Antibody Fv variants against Clostridium botulinum phosphoribosyl-AMP cyclohydrolase

The starting design was an antibody Fv modelled against a patch of strands and loops on phosphoribosyl-AMP cyclohydrolase from Clostridium botulinum. All structures and outcomes here were computed, not measured in an assay.

Target sequence: MNLQEILKEIDFKKGEGLIPTIIQDFYSGEVLMLAYMNKESLEKTIETNTTWFWSRSREELWNKGATSGNLQYVKSIHIDCDGDTLLIKVEQVGPACHTGHRSCFYTTLI

Starting design: VH: EVTLKESGPALVKPTQTLTLTCTFSGFSLNDFNESVGWIRQPPGKALEWLANINFLSKEKYNPSLKNRLTISKDTSKNQVVLTMTNMDPVDTATYYCARDTEFAYDVWGQGTMVTVSS VL: DIQMTQSPSSLSASVGDRVTITCLASEDIDDKLAWYQQKPGKAPKLLIYAASALYSGVPSRFSGSGSGTDYTLTISSLQPEDFATYYCQQYYRWPFTFGGGTKVEIK

Co-folded model of the target and the binder:
Amino acid sequence: MNLQEILKEIDFKKGEGLIPTIIQDFYSGEVLMLAYMNKESLEKTIETNTTWFWSRSREELWNKGATSGNLQYVKSIHIDCDGDTLLIKVEQVGPACHTGHRSCFYTTLI
Amino acid sequence: EVTLKESGPALVKPTQTLTLTCTFSGFSLNDFNESVGWIRQPPGKALEWLANINFLSKEKYNPSLKNRLTISKDTSKNQVVLTMTNMDPVDTATYYCARDTEFAYDVWGQGTMVTVSS
Amino acid sequence: DIQMTQSPSSLSASVGDRVTITCLASEDIDDKLAWYQQKPGKAPKLLIYAASALYSGVPSRFSGSGSGTDYTLTISSLQPEDFATYYCQQYYRWPFTFGGGTKVEIK
Repeated sequence: MNLQEILKEIDFKKGEGLIPTIIQDFYSGEVLMLAYMNKESLEKTIETNTTWFWSRSREELWNKGATSGNLQYVKSIHIDCDGDTLLIKVEQVGPACHTGHRSCFYTTLI
Repeated sequence: EVTLKESGPALVKPTQTLTLTCTFSGFSLNDFNESVGWIRQPPGKALEWLANINFLSKEKYNPSLKNRLTISKDTSKNQVVLTMTNMDPVDTATYYCARDTEFAYDVWGQGTMVTVSS
Repeated sequence: DIQMTQSPSSLSASVGDRVTITCLASEDIDDKLAWYQQKPGKAPKLLIYAASALYSGVPSRFSGSGSGTDYTLTISSLQPEDFATYYCQQYYRWPFTFGGGTKVEIK
């Protein structure tokens, strides 16, 4: 699929230009984090083979791990059945969480 | 090693325009997620954020000063320039530039004192 | 704009004391909170980012905690070189804003 064909599969309208994106470790299967993409951040993710997100609070693009070296290299991109959520499987360098944890989902409630 | 240094006039008269240059090394504003911001501190007072420019040339300004501030970059010279119009004695402060990445302003210049008086 | 209320504005403590400084944000800032140390005549230095992450080269006696709107900087055993003013700063959304500062004096 080319980029334009990929973008047609995604419902950006439902999220007002944003799509929630689940990041999963390609090798272990661990869910690492959730963040948001817009069209531009997804385009940059595909072009660079590293994950780019849209910060809702700062209203800007960011490349996950570019400064720390804890980059997320894209292995596969999946869209859910109604086109409103992405799953991206990555090769995660180092910890995905700013806390130093491999995953941001390190707190157990039950 | 990342360093930043502020340069510009130490004394400005009221109503004049202040131009400050931040010259940095150890990183480039072509590098992903890099940005440079400006922060000021009046003598004996708290820090006040002024402006930021990032690697994609996105500019952000303190809304209370928005019409007075312009930030720009020259990536080939590793410089960021802040311009502040209509200076007033209340703008007397030390002006810092600092590098922001994903994590806050982690490296600061030494600061430059700017006095606004007749 | 997100208001950052820092307390106390000043404190005095002895070497070896445990010191606690608090920072209250006017809305949830999702742990996008930094702590800086500033000595007279010098630029601020980053101590803590992401509410609890220790910046490189910072002594382990410094720690950050909290979440949501309530954040704390702790110095577990105050040293003579910790005499400084401390600032919190949110970097959750623009404009970035700072607390009013806490001056720590060693008695």

Numbering is sequential along each chain. Target R58 formed a salt bridge with heavy-chain D100 and lay against light-chain W94 and F96, while light-chain Y92 and R93 met target S57. Heavy-chain F32, N33, F55 and L56 covered target W52 and L61 to N63, and heavy-chain T101 and E102 reached target G65 to T67. Light-chain A50 rested on target H98.

1. Heavy-chain K58Y and light-chain Y92Q replaced a lysine that grazed target E59 and a tyrosine that lay against target S57 and hydrogen-bonded to it through its own backbone. The variant was predicted to bind worse than the starting design. It could not be placed reliably. Lost aromatic packing may have mattered, but the two mutations were not separated.

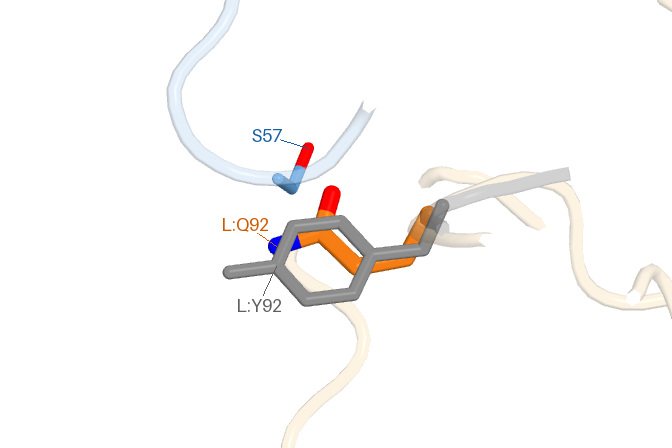
Light-chain Y92Q beside target S57, with the old side chain in gray, the new one in orange and the target in blue. In every panel, a dashed line is a polar contact in that particular model; some don't hold up in repeat predictions, and the text doesn't count them.

2. Light-chain Y91R changed a tyrosine in marginal contact with target R58. Predicted binding deteriorated sharply from the running best, still the starting design. No dependable pose emerged, though repulsion between the new arginine and target R58 was a plausible cause.

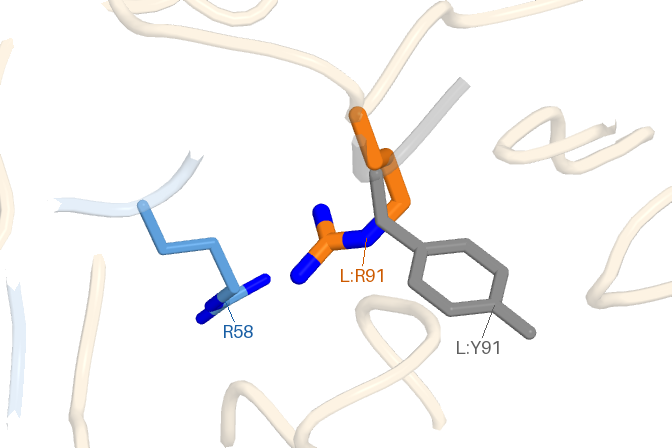
Light-chain Y91R beside target R58.

3. Heavy-chain N54T altered a CDR-H2 residue that only brushed target E60. In modelled binding, it was a step backward from the running best. The threonine's placement was uncertain, and the faint original contact did not explain the loss.

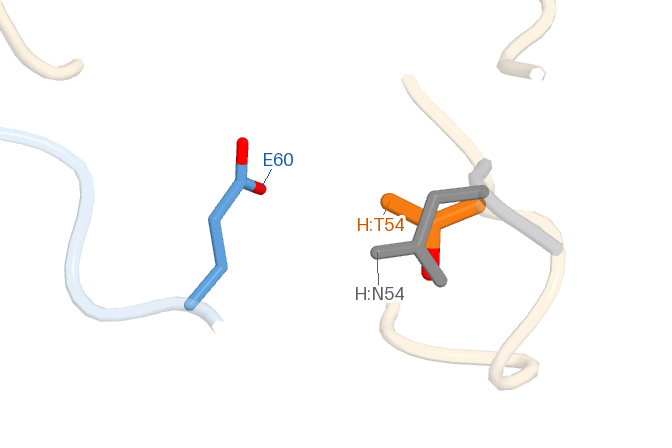
Heavy-chain N54T beside target E60.

4. Heavy-chain D100W and light-chain W94R changed two partners of target R58: the aspartate formed a salt bridge with it, and the tryptophan lay against it and hydrogen-bonded to its backbone. The pair was expected to leave the Fv binding far less tightly than the running best. The new contacts could not be assigned. Removing an acid and adding a positive charge near an arginine probably made a poor electrostatic match.

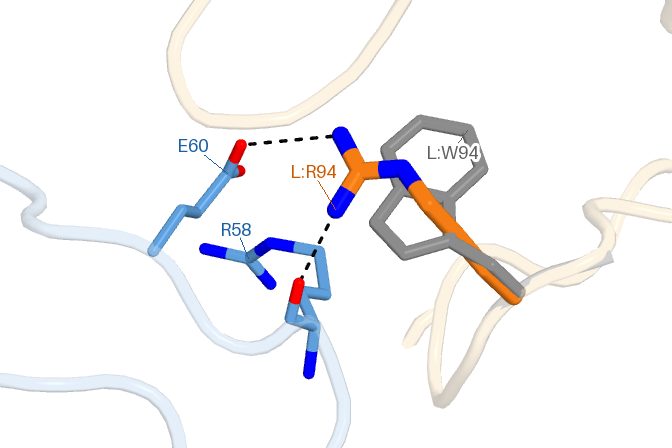
Light-chain W94R with target R58 and E60.

5. Heavy-chain K60R and light-chain A53N replaced a lysine that skimmed target R58 and E59 and an alanine that skimmed target H98. The computed result was a gain in binding, and both mutations entered the running best. Heavy-chain R60 hydrogen-bonded to the backbone of target R58 and E59, and light-chain N53 to that of target H98. Either may have helped by bringing hydrogen-bonding groups within reach of exposed backbone.

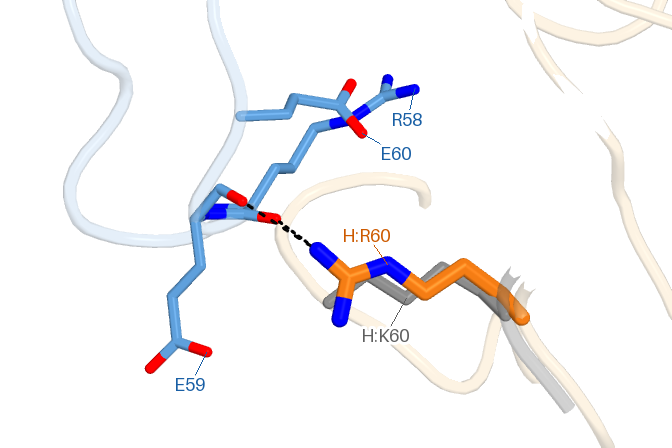
Heavy-chain K60R with target R58, E59 and E60.

6. Heavy-chain N33H changed a CDR-H1 asparagine that sat against target N63 and hydrogen-bonded to its backbone. This variant was predicted to bind far worse than the running best. It gave no trustworthy pose. The bulkier ring probably could not reproduce the small amide's bonding geometry.

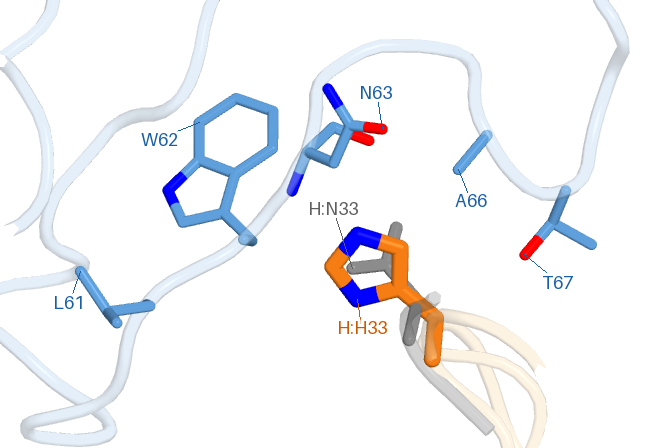
Heavy-chain N33H with target L61, W62, N63, A66 and T67.

7. Light-chain A50H enlarged the CDR-L2 residue resting on target H98. Predicted binding remained comparable, and the running best kept its alanine. The histidine also rested on target H98, and heavy-chain L56 gained contact with target K44. The site seemed to have room for a ring without rewarding it.

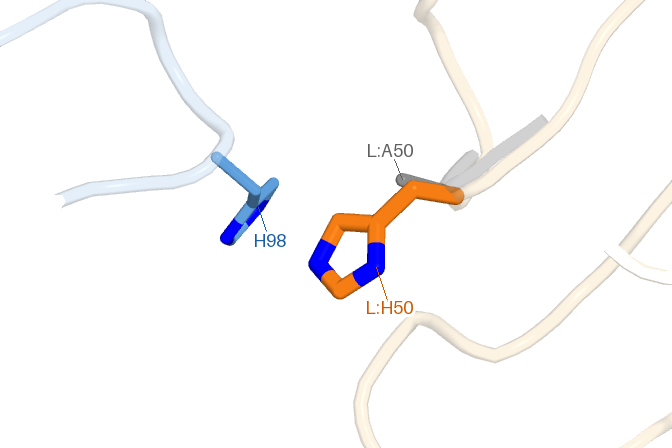
Light-chain A50H beside target H98.

8. Heavy-chain F32P replaced a CDR-H1 phenylalanine lying against target W52 and N63. In modelled binding, it was an improvement over the running best and was carried forward. Proline touched the same residues, so the contacts did not explain the gain. Its constrained backbone may have steadied the loop.

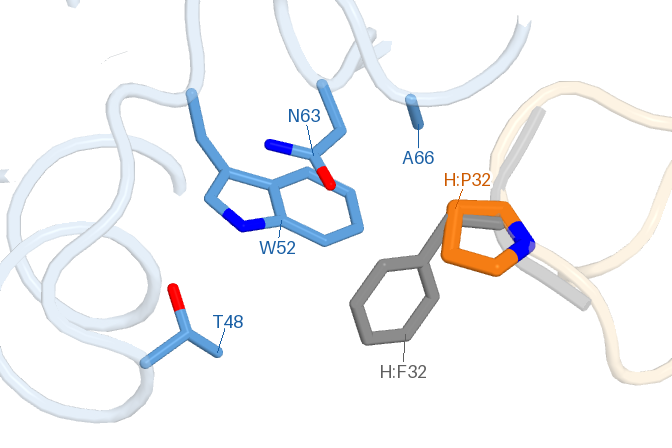
Heavy-chain F32P with target T48, W52, N63 and A66.

9. Heavy-chain D100E and light-chain F96E lengthened the acid paired with target R58 and replaced a phenylalanine packed against that arginine. Together they were expected to make the Fv bind more tightly, and the variant became the running best. Both glutamates formed salt bridges with target R58, and the backbone of light-chain Y91 gained a hydrogen bond to it. Better charge pairing was a likely reason, although neither mutation was tested alone.

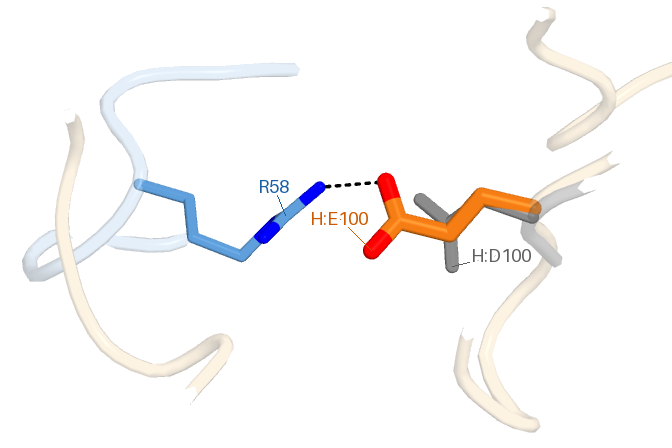
Heavy-chain D100E beside target R58.

10. Heavy-chain F103Y came with light-chain R93Y and W94N. The old residues lay against target T67, S57 and R58, respectively, with the tryptophan also bonded to the arginine's backbone. The computed result was a large loss in binding relative to the running best. Both tyrosines kept the earlier contacts, but light-chain N94 merely grazed target S57. Heavy-chain R60 lost its backbone bonds and sat near the like charge of target R58, while gaining a salt bridge to target E60. Heavy-chain K58 bonded to the backbone of target E59. Disruption around target R58 probably outweighed these additions.

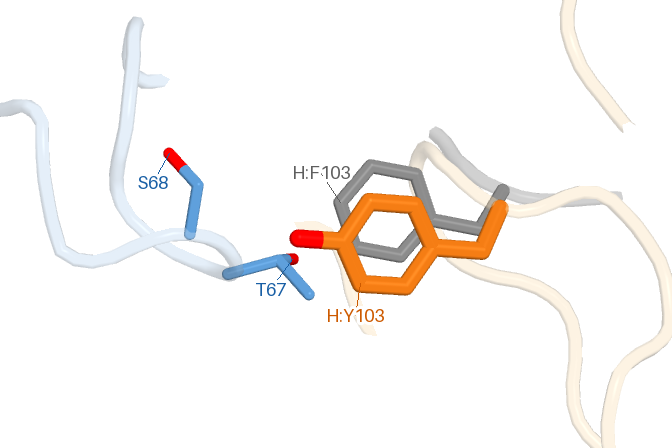
Heavy-chain F103Y with target T67 and S68.

11. Heavy-chain N33D and L56F were tried together. The asparagine had touched target W62 and N63, bonding to the latter's backbone, and the leucine had touched target K44 and L61. The variant was predicted to bind far worse than the running best. Its arrangement on the target was unresolved. A charged aspartate side chain cannot donate a hydrogen bond as asparagine does, which may have mattered, but the larger phenylalanine could also have contributed.

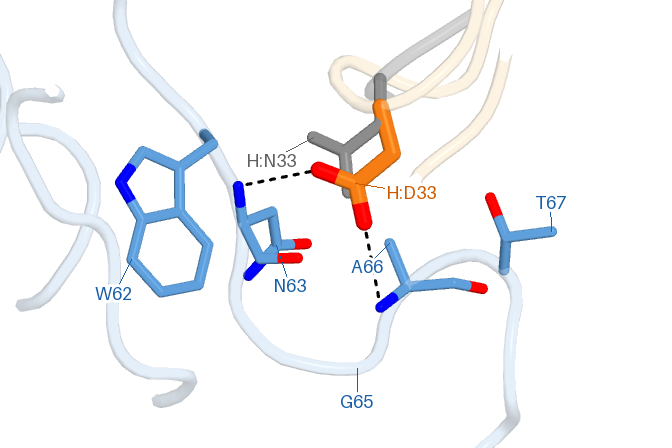
Heavy-chain N33D with target W62, N63, G65, A66 and T67.

12. Heavy-chain L56Q and D106N were combined with light-chain E96L. The old leucine lay against target K44 and L61, the aspartate had no consistent target contact, and the glutamate formed a salt bridge with target R58. Predicted binding improved, and all three mutations joined the running best. Heavy-chain Q56 stayed against target L61 and hydrogen-bonded to E40 on a target helix. Heavy-chain N106 still lacked a steady partner, and light-chain L96 only brushed target R58. The new hydrogen bond may have helped, and the light-chain salt bridge appeared dispensable in this combination.

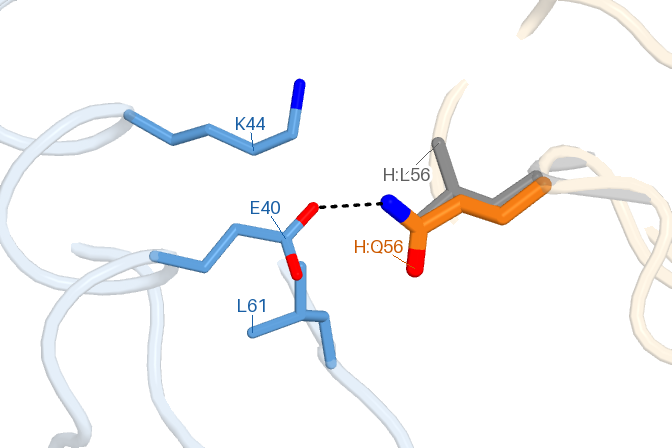
Heavy-chain L56Q with target E40, K44 and L61.

13. Heavy-chain E34Q and E100D accompanied light-chain W94Y. Heavy-chain E34 had no regular target partner, whereas the other two held target R58, the acid by a salt bridge and the tryptophan by packing and a bond to its backbone. In modelled binding, the set was a step backward from the running best. Heavy-chain D100 kept the bridge, heavy-chain Q34 grazed target T67, and heavy-chain N54 gained a hydrogen bond to target E60. Light-chain Y94 lay against target R58 and hydrogen-bonded to it, though no longer to its backbone. That shift or the shorter acid may have worsened the fit.

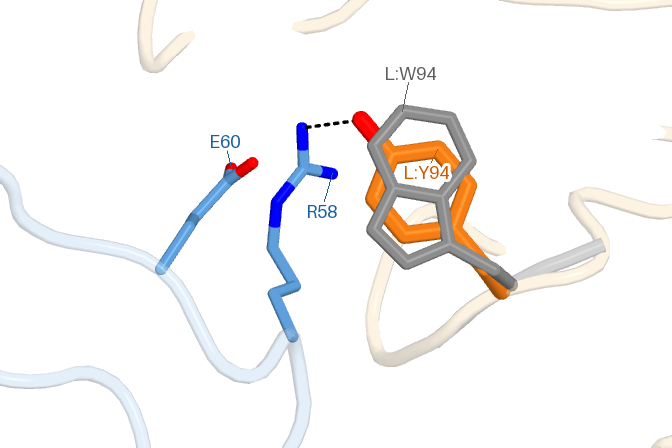
Light-chain W94Y with target R58 and E60.

14. Heavy-chain E102W came with light-chain W94H and L96W. The glutamate had lightly touched target N63 and G65 to T67, while the tryptophan held target R58 and the leucine skimmed it. The mutations were expected to leave the Fv binding less tightly than the running best. Heavy-chain W102 spread across target S55, R58 and E60 to W62, its backbone bonding to target R58, and light-chain W96 also packed against that arginine. However, light-chain H94 only brushed target R58 and E60, and light-chain Y91 lost its hydrogen bond. The added bulk apparently did not make up for the lost interactions.

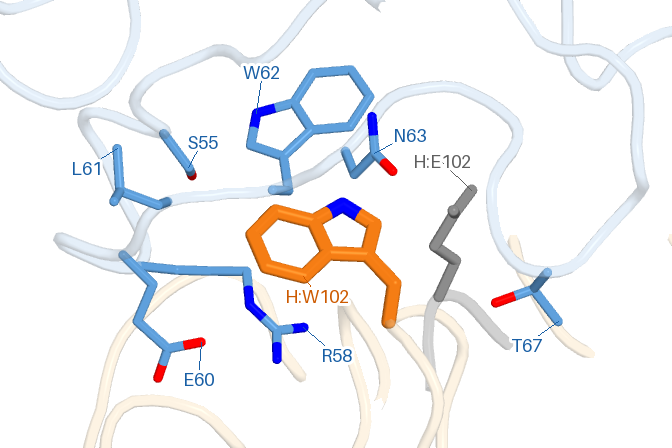
Heavy-chain E102W with target S55, R58, E60, L61, W62, N63 and T67.

15. Light-chain Y92H changed the tyrosine that lay against target S57 and bonded to it through its own backbone. The computed result was parity in binding with the running best, which stayed unchanged. Histidine preserved both interactions, suggesting that another flat ring could serve here.

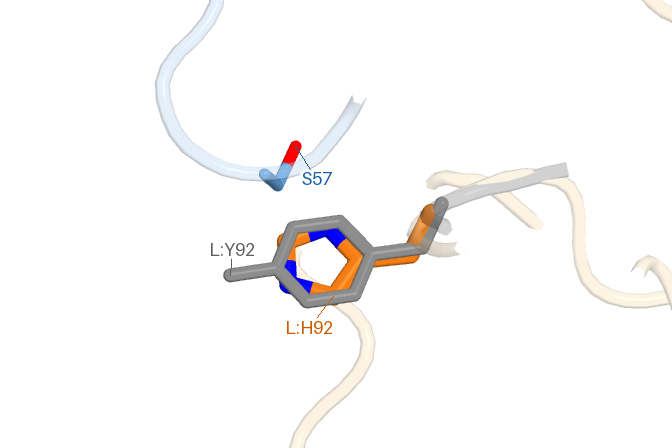
Light-chain Y92H beside target S57.

The overall best came from trial 12. Relative to the start, it carried heavy-chain F32P, L56Q, K60R, D100E and D106N, and light-chain A53N and F96L. It was predicted to bind far better than the starting design, with a confidently modelled interface.

Final design: VH: EVTLKESGPALVKPTQTLTLTCTFSGFSLNDPNESVGWIRQPPGKALEWLANINFQSKERYNPSLKNRLTISKDTSKNQVVLTMTNMDPVDTATYYCARETEFAYNVWGQGTMVTVSS VL: DIQMTQSPSSLSASVGDRVTITCLASEDIDDKLAWYQQKPGKAPKLLIYAASNLYSGVPSRFSGSGSGTDYTLTISSLQPEDFATYYCQQYYRWPLTFGGGTKVEIK

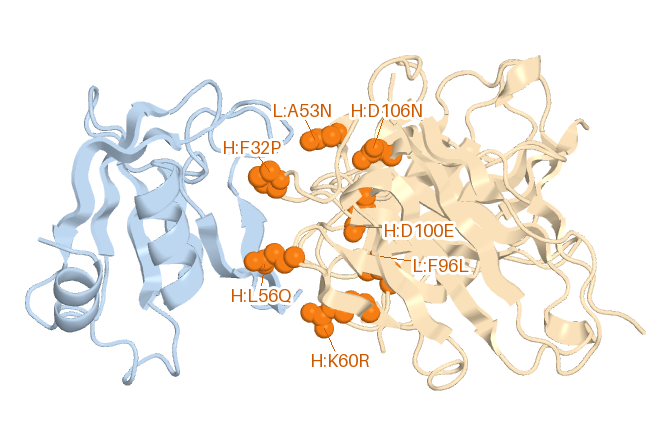
The whole final complex, with the target in pale blue, the Fv in pale orange and side chains that differ from the start as orange spheres.

The predictions favored an interface centered on target R58, with an acid at heavy-chain 100 (glutamate in the best design), tryptophan at light-chain 94 and tyrosine at light-chain 91. They also favored side chains that hydrogen-bonded to target backbone: asparagine at heavy-chain 33 and, as a pair, arginine at heavy-chain 60 and asparagine at light-chain 53. Proline suited heavy-chain 32 against target W52 and N63, and glutamine at heavy-chain 56 reached target E40 as part of a favorable set. Histidine was tolerated without benefit at light-chain 50 and 92. The predictions argued against new positive charge in CDR-L3 near target R58, threonine at heavy-chain 54 and replacing heavy-chain N33. Every variant lacking light-chain W94 also fared worse, although that residue was never changed alone.